# How side-chain choices shape a nanobody interface with ribosomal protein uL5

The starting design is a 115-residue nanobody (VHH) that sits across several strands and their neighbouring loops on large ribosomal subunit protein uL5 from Aquifex aeolicus.

Target sequence: MSATETKYVPRLYKKYKEEVVPILQKKFNYKSPMQIPRLQKIVVNMGVGEAVQDIRQLERAVEDLRAITGQQPVITRARKSEAGFKLRKGMPIGCKVTLRKERMWDFLDKLISVALPRVKDFKGLSPRSFDGRGNYAFGIAEQIVFPEIDYDKVDRIRGMDIIINTTAETDEEAFWLLSLLGLPIRSM

Starting nanobody: QLQLVESGGGLVQAGGSMRLSCAASRNIIHYLMGWHRQAPGKQRELVAKISGTNTDYADSVKGRFTISRDNTKNTVYLQMNSLKVEDTAVYYCAALDLRGWRAYWGQGTQVTVSS

In silico complex, binder last:
Amino acid sequence: MSATETKYVPRLYKKYKEEVVPILQKKFNYKSPMQIPRLQKIVVNMGVGEAVQDIRQLERAVEDLRAITGQQPVITRARKSEAGFKLRKGMPIGCKVTLRKERMWDFLDKLISVALPRVKDFKGLSPRSFDGRGNYAFGIAEQIVFPEIDYDKVDRIRGMDIIINTTAETDEEAFWLLSLLGLPIRSM
Amino acid sequence: QLQLVESGGGLVQAGGSMRLSCAASRNIIHYLMGWHRQAPGKQRELVAKISGTNTDYADSVKGRFTISRDNTKNTVYLQMNSLKVEDTAVYYCAALDLRGWRAYWGQGTQVTVSS
Repeated sequence: MSATETKYVPRLYKKYKEEVVPILQKKFNYKSPMQIPRLQKIVVNMGVGEAVQDIRQLERAVEDLRAITGQQPVITRARKSEAGFKLRKGMPIGCKVTLRKERMWDFLDKLISVALPRVKDFKGLSPRSFDGRGNYAFGIAEQIVFPEIDYDKVDRIRGMDIIINTTAETDEEAFWLLSLLGLPIRSM
Repeated sequence: QLQLVESGGGLVQAGGSMRLSCAASRNIIHYLMGWHRQAPGKQRELVAKISGTNTDYADSVKGRFTISRDNTKNTVYLQMNSLKVEDTAVYYCAALDLRGWRAYWGQGTQVTVSS
């Protein structure tokens, strides 16, 4: 029995260092360890379109996101007025959390191992959701797939957007990074 | 940069149903997506908007129209039920980039509801 229980290392970070890094290095023939793609951050965002009419919906979204991520969300606000969408500068439009380091790795692990398997009729994530710079984004339709959400207390089903930022220079590198970590992206 | 292409419009009898589609040229996950309409002689009005799975509707269509999105297809839909003659308009898909605060518009699709 090892003594690993005295130091906390996220399970997925260990997988990254021990399994993913060597595979990426061999596949892409990186010249320096600094070239090997890394995860930088994960942003989780909840848009709350009805916050203008009912601020309680925003407060509930903040509670959900805090429960899911273990980190206090910040309120997102309209940057400029946009009359066509009935938005005024400074108007609350949602909330977000930016996850880094251990919280990022733990969230990713929970997403892959717990949340995504609970998605109804899940067929895998789209390979077309990369931004051309090695970042990946997708949506979760229902917060209830996360175990921290108490089904009995849910007043409204809320979706969220998950944006994974990496140091990969290309979408292909990001695809392999995320897929080897276990993110279920369909084949390109 | 972002291109939006509407489809699904046409002629329908009052009381009927129709679904509009808006295909985006790239990932729409960080955009506020919306459907707008402009009837002859009227100003363009917001019909519905969606951010993530959160939706909002104009009072005139609430209960009859449903906006939805499929992120795997980068597509937004507007399901229109119990159509009325006053729903006759050109329907536009719109996107607001919540990061850079830039709006994009489709070319529109005609919806005509006959009595």

Numbering runs sequentially along each chain, with no antibody scheme applied. All structures and binding effects here are computed, not measured.

The nanobody surrounds target F85 with L32 from CDR1, framework residues H36 and L46, and A94 and L96 from CDR3, while its K49 hydrogen-bonds to the F85 backbone. Next door, binder W101 lies against target A78, R79, K80, L87 and I93. Over on the strands, binder I29 rests on target A137 and F138, and CDR2 residues T53 and N54 hydrogen-bond to the target backbone at G159 and G47, respectively.

## Design 1: L32->M

The L32->M variant is predicted to bind the target better than the starting design. Leucine at this CDR1 position touches target F85, whereas methionine reaches both F85 and L87. Binder H30 also picks up a contact with target I163.

Methionine is longer than leucine, unbranched and flexible, which plausibly lets it fit against two hydrophobic side chains at once. This design becomes the current lead.

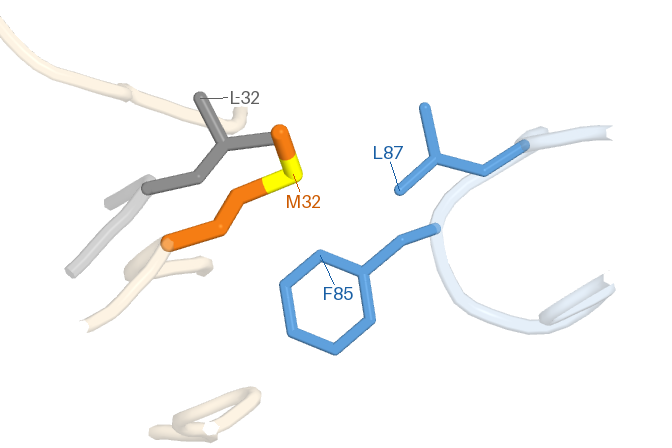
L32->M beside target F85 and L87, with the old side chain in gray, the new one in orange and target residues in blue. Here and below, any dashes link polar atoms that lie close in one sampled model; only those that persist from model to model count as bonds in the text.

## Design 2: G52->V

Predicted affinity after G52->V is sharply reduced. In the current lead, this CDR2 glycine only grazes target D161. With valine, the nanobody cannot be placed reliably, so there are no new contacts to interpret. A branched side chain may not fit the interface as it is arranged here, but that is an inference. The mutation is dropped.

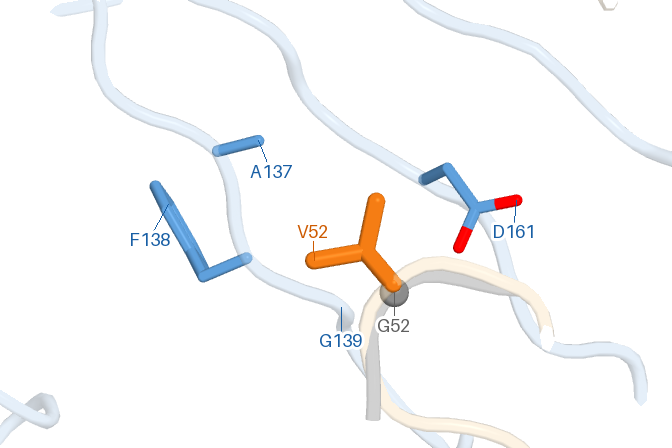
G52->V with target A137, F138, G139 and D161, the previous binder superimposed on the new pose.

## Design 3: G52->V, T53->A and R99->D

Modelling G52->V, T53->A and R99->D together gives severely impaired binding, again without a trustworthy pose. Beforehand, T53 in CDR2 rests on target G159, and R99 in CDR3 uses its backbone to hydrogen-bond to target R79.

Aspartate near a target arginine might sound attractive, but nothing here suggests a rescue. Since valine alone already does heavy damage on this background, the other two mutations cannot be judged individually. The current lead stays.

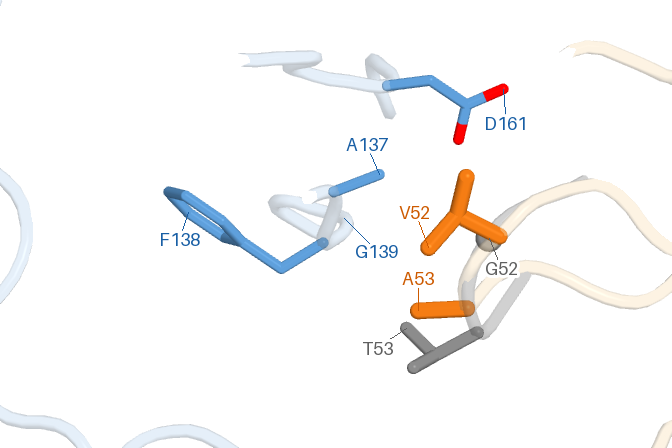
G52->V and T53->A with target A137, F138, G139 and D161, the previous binder overlaid on the new pose.

## Design 4: N54->A

The N54->A variant is expected to bind about as well as the current lead. There, the CDR2 asparagine lies against target V48, and alanine keeps that contact while adding G47. A methyl group seems sufficient for this spot at the end of a strand, but it brings no clear advantage, so N54 is retained.

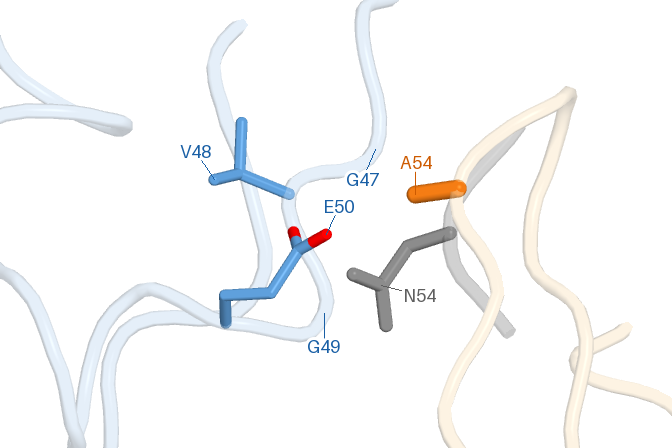
N54->A alongside target G47, V48, G49 and E50.

## Design 5: T53->Q

Computed affinity after T53->Q is essentially unchanged. The longer glutamine keeps threonine's contact with target G159 and extends to A141, while binder N27 gains a hydrogen bond to the backbone of target A137. The extra contacts may be offset by the cost of ordering and desolvating a flexible polar side chain. T53 stays.

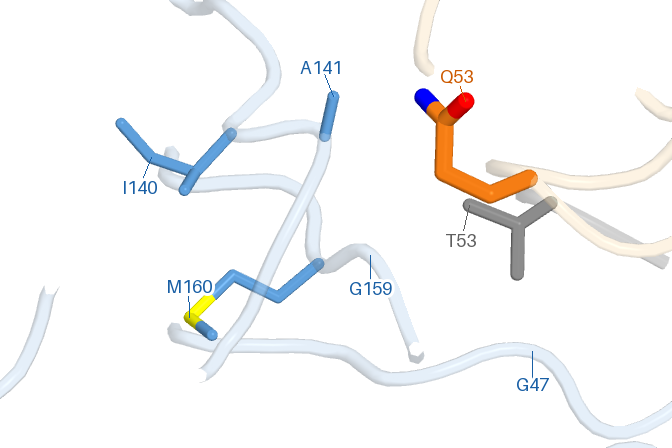
T53->Q among target G47, I140, A141, G159 and M160.

## Design 6: H30->G, G100->E and A103->T

For H30->G, G100->E and A103->T combined, the prediction is improved binding. In CDR1, H30 gives up its contact with target I163, leaving a glycine that just brushes D161. In CDR3, position 100 hardly engages target R79 as either glycine or glutamate. A103 has no consistent partner, but threonine there hydrogen-bonds to target E82. Binder T53 also gains a contact with target A141.

A hydroxyl suits a carboxylate, and removing the histidine ring may let the nanobody settle differently on the strands. No variant isolates these mutations, so the credit belongs to the set. All three enter the current lead.

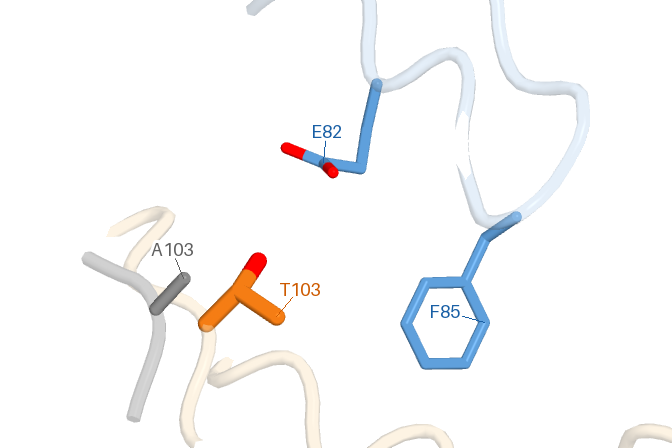
A103->T next to target E82 and F85.

## Design 7: M32->G

The M32->G variant is predicted to bind far worse. Methionine spans target F85 and L87, whereas glycine scarcely reaches F85. The binder also loses contacts from I29 to target I163, from K49 to target F85, and from N54 to the target G47 backbone.

New interactions appear, with binder N27 touching target S129 and A137 and binder N54 hydrogen-bonding to target R156. They apparently cannot make up for a gap in the hydrophobic centre of the interface. M32 is kept.

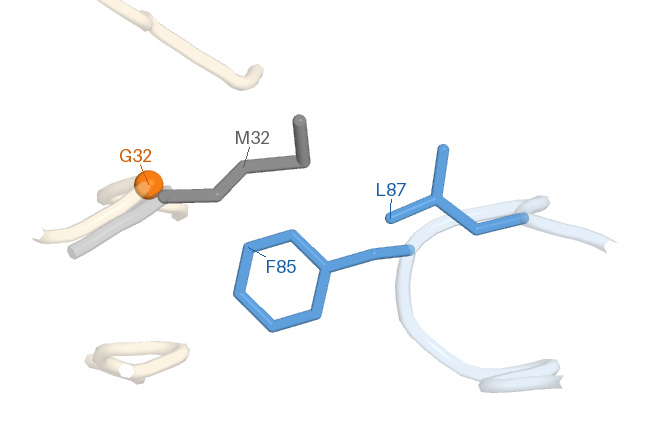
M32->G beside target F85 and L87.

## Design 8: E100->W

Modelled affinity after E100->W is about the same. Both side chains make only glancing contact with target R79, which fits a CDR3 position indifferent to size and charge.

The hydrogen bond from binder T103 to target E82 disappears without an evident penalty, a reason to be cautious about crediting it for design 6. The current lead keeps E100.

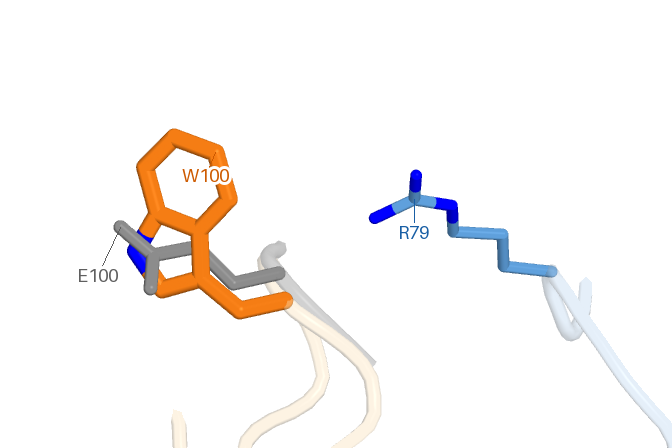
E100->W near target R79.

## Design 9: G52->V

On the current lead, the model returns improved binding for G52->V. Where glycine merely skims target D161, valine nestles against G47, M160 and D161. That seems to outweigh losing the contact between binder T53 and target A141 and the hydrogen bond from binder N54 to the target G47 backbone.

The same mutation is very damaging in design 2, and the backgrounds differ only by the three mutations of design 6. Binder positions 30 and 52 both lie near target D161, so removing H30 may make room for a valine-compatible fit, though that pairing is not tested alone. V52 is carried forward.

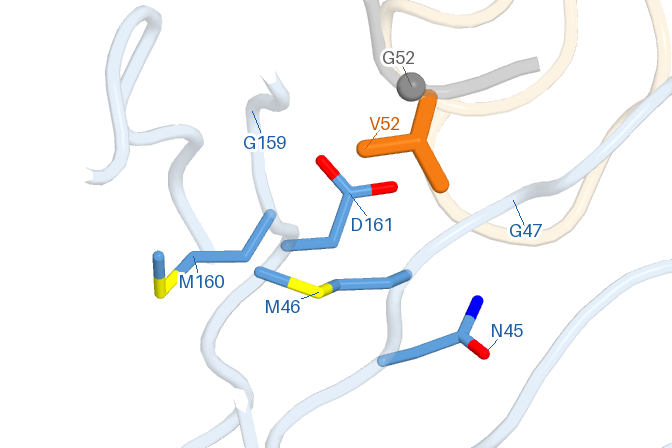
G52->V with target N45, M46, G47, G159, M160 and D161.

## Design 10: S51->Q

The S51->Q variant is expected to bind better than the current lead. Serine at this CDR2 position hardly reaches target G47. Glutamine lies against it and also hydrogen-bonds to the backbone of target I93.

Reach is the likely explanation: a target glycine leaves room for the methylenes to approach, and the terminal amide can find a backbone partner too distant for serine. Q51 joins the current lead.

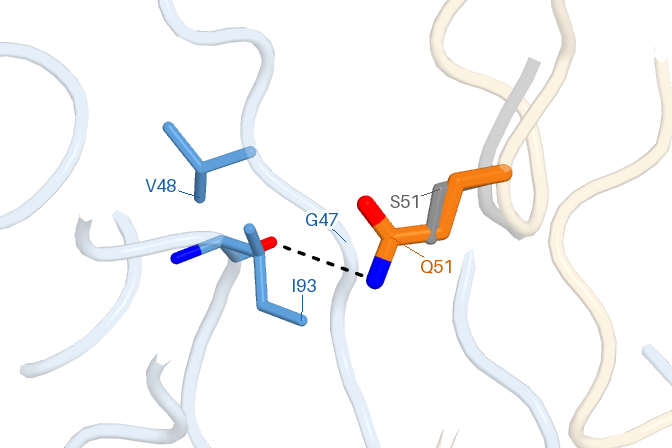
S51->Q beside target G47, V48 and I93.

## Design 11: G34->P

Predicted affinity after G34->P is greatly reduced, and no dependable pose emerges. This CDR1 glycine has only marginal contact with target F85, so lost contacts do not explain the result. Proline restricts the backbone and removes an amide hydrogen, which could distort the segment carrying binder M32 and H36. G34 stays.

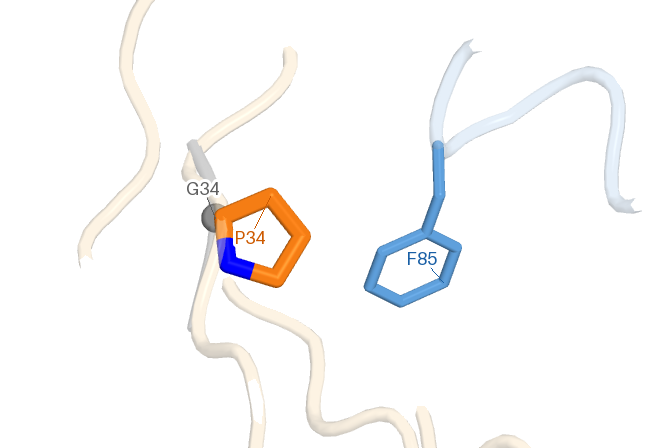
G34->P near target F85.

## Design 12: W101->Y

Modelling W101->Y leaves binding roughly unaltered. The CDR3 tryptophan covers target A78, R79, K80, E82 and L87 and hydrogen-bonds to the K80 backbone. Tyrosine still covers A78 through K80 and bonds to the R79 backbone instead.

Elsewhere, binder Q51 and T103 lose their hydrogen bonds and V52 leaves target G159, while binder T53 gains target A141 and binder N54 bonds to target E50. Another aromatic ring with a hydrogen-bond donor appears able to do the job, but with no gain, W101 remains.

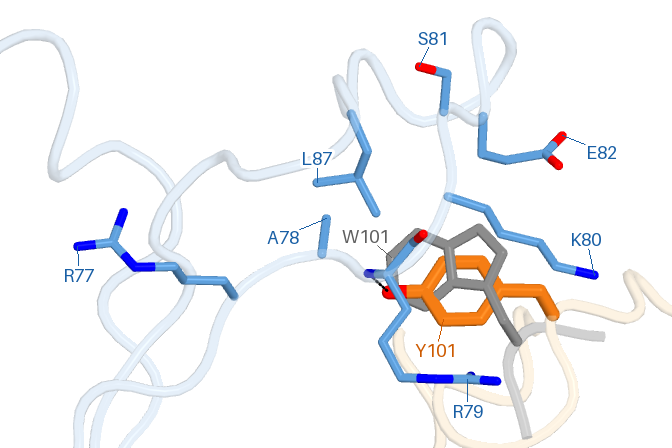
W101->Y against target R77 through E82 and L87.

## Design 13: R99->D, E100->S and W101->G

The variant with R99->D, E100->S and W101->G is computed to bind far worse. In CDR3, D99 preserves the backbone hydrogen bond to target R79, but S100 loses the one E100 makes in the current lead. G101 gives up tryptophan's broad footprint for a faint touch on target K80.

Farther away, binder V52 loses target D161, binder T53 loses target G159, and binder R26 approaches the like-charged target R133, although binder N54 regains its bond to target G47. Removing the aromatic ring is the likeliest cause of the drop, but it is not isolated. None of the three is kept.

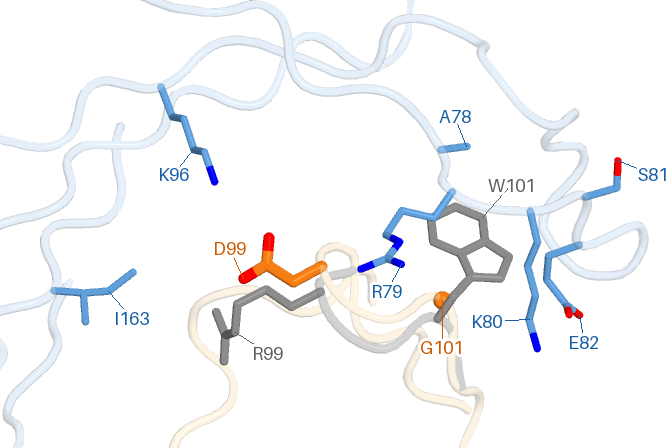
W101->G and R99->D with target A78 through E82, K96 and I163.

## Design 14: M32->F

Expected affinity after M32->F is reduced. Phenylalanine retains methionine's contacts with target F85 and L87 and adds I93. Binder T53 gains target A141, binder N54 bonds to target E50, and binder D56 is no longer close to that like charge, while binder T103 loses its bond to target E82.

These mostly favorable changes do not explain the decline. A rigid ring may simply fit less comfortably than a flexible chain. The current lead keeps M32.

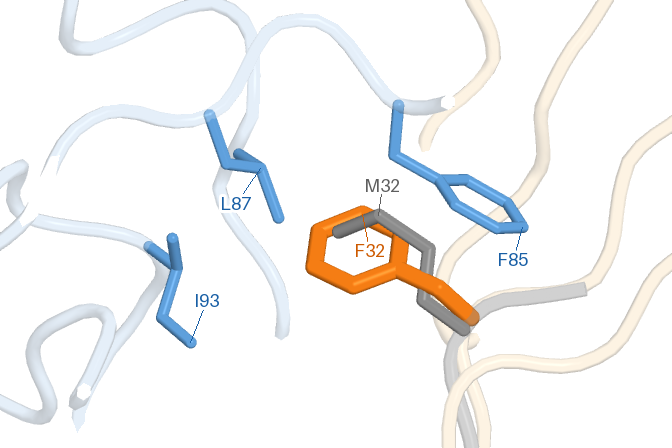
M32->F among target F85, L87 and I93.

## Design 15: M32->W

For M32->W, the model gives strongly impaired binding. Tryptophan also adds target I93 to F85 and L87, but the surrounding interface suffers. Binder L46 comes off target F85, binder K49 loses its hydrogen bond to that residue's backbone, and binder W101 loses target E82.

New contacts from binder N27, Q51 and T72 to target S129, G49 and R128, respectively, do not compensate. The bulky indole probably pushes its neighbours away from the target loop, and the mutation is dropped.

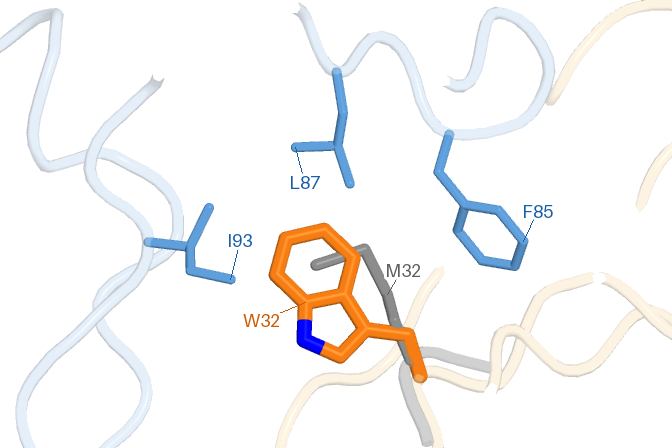
M32->W among target F85, L87 and I93.

## The resulting design and what uL5 wants

Design 10 is the best overall, carrying H30->G, L32->M, S51->Q, G52->V, G100->E and A103->T. It is predicted to bind far better than the starting design, with a confidently modelled interface.

Final sequence: QLQLVESGGGLVQAGGSMRLSCAASRNIIGYMMGWHRQAPGKQRELVAKIQVTNTDYADSVKGRFTISRDNTKNTVYLQMNSLKVEDTAVYYCAALDLREWRTYWGQGTQVTVSS

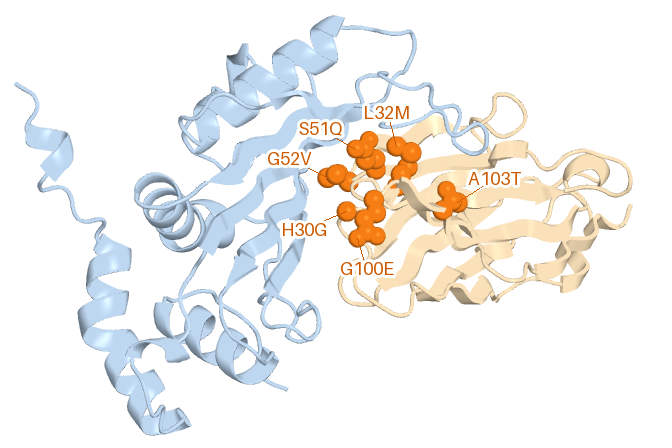
The whole final complex, with the target in pale blue, the binder in pale orange and side chains that differ from the start as orange spheres.

The predictions favor a close hydrophobic fit around target F85 and L87, built from binder M32, L46, A94 and L96, with K49 holding the target backbone. Position 32 does best with a medium-sized, flexible side chain: methionine beats leucine and phenylalanine, and both glycine and tryptophan fall far behind. Along target A78 to K80, binder position 101 is well served by an aromatic hydrogen-bond donor, either tryptophan or tyrosine.

On the strands, binder I29 covers target A137, F138, D161 and I163. The predictions favor a long polar side chain at binder 51 and a compact hydrophobic one at 52, although valine helps only in the background containing G30, E100 and T103. Binder positions 53, 54 and 100 tolerate the single substitutions tried without benefiting from them.

The things to avoid, by these predictions, are emptying or overfilling binder position 32, putting proline at 34, stripping the CDR3 stretch that includes the aromatic at 101, and introducing V52 without its supporting background.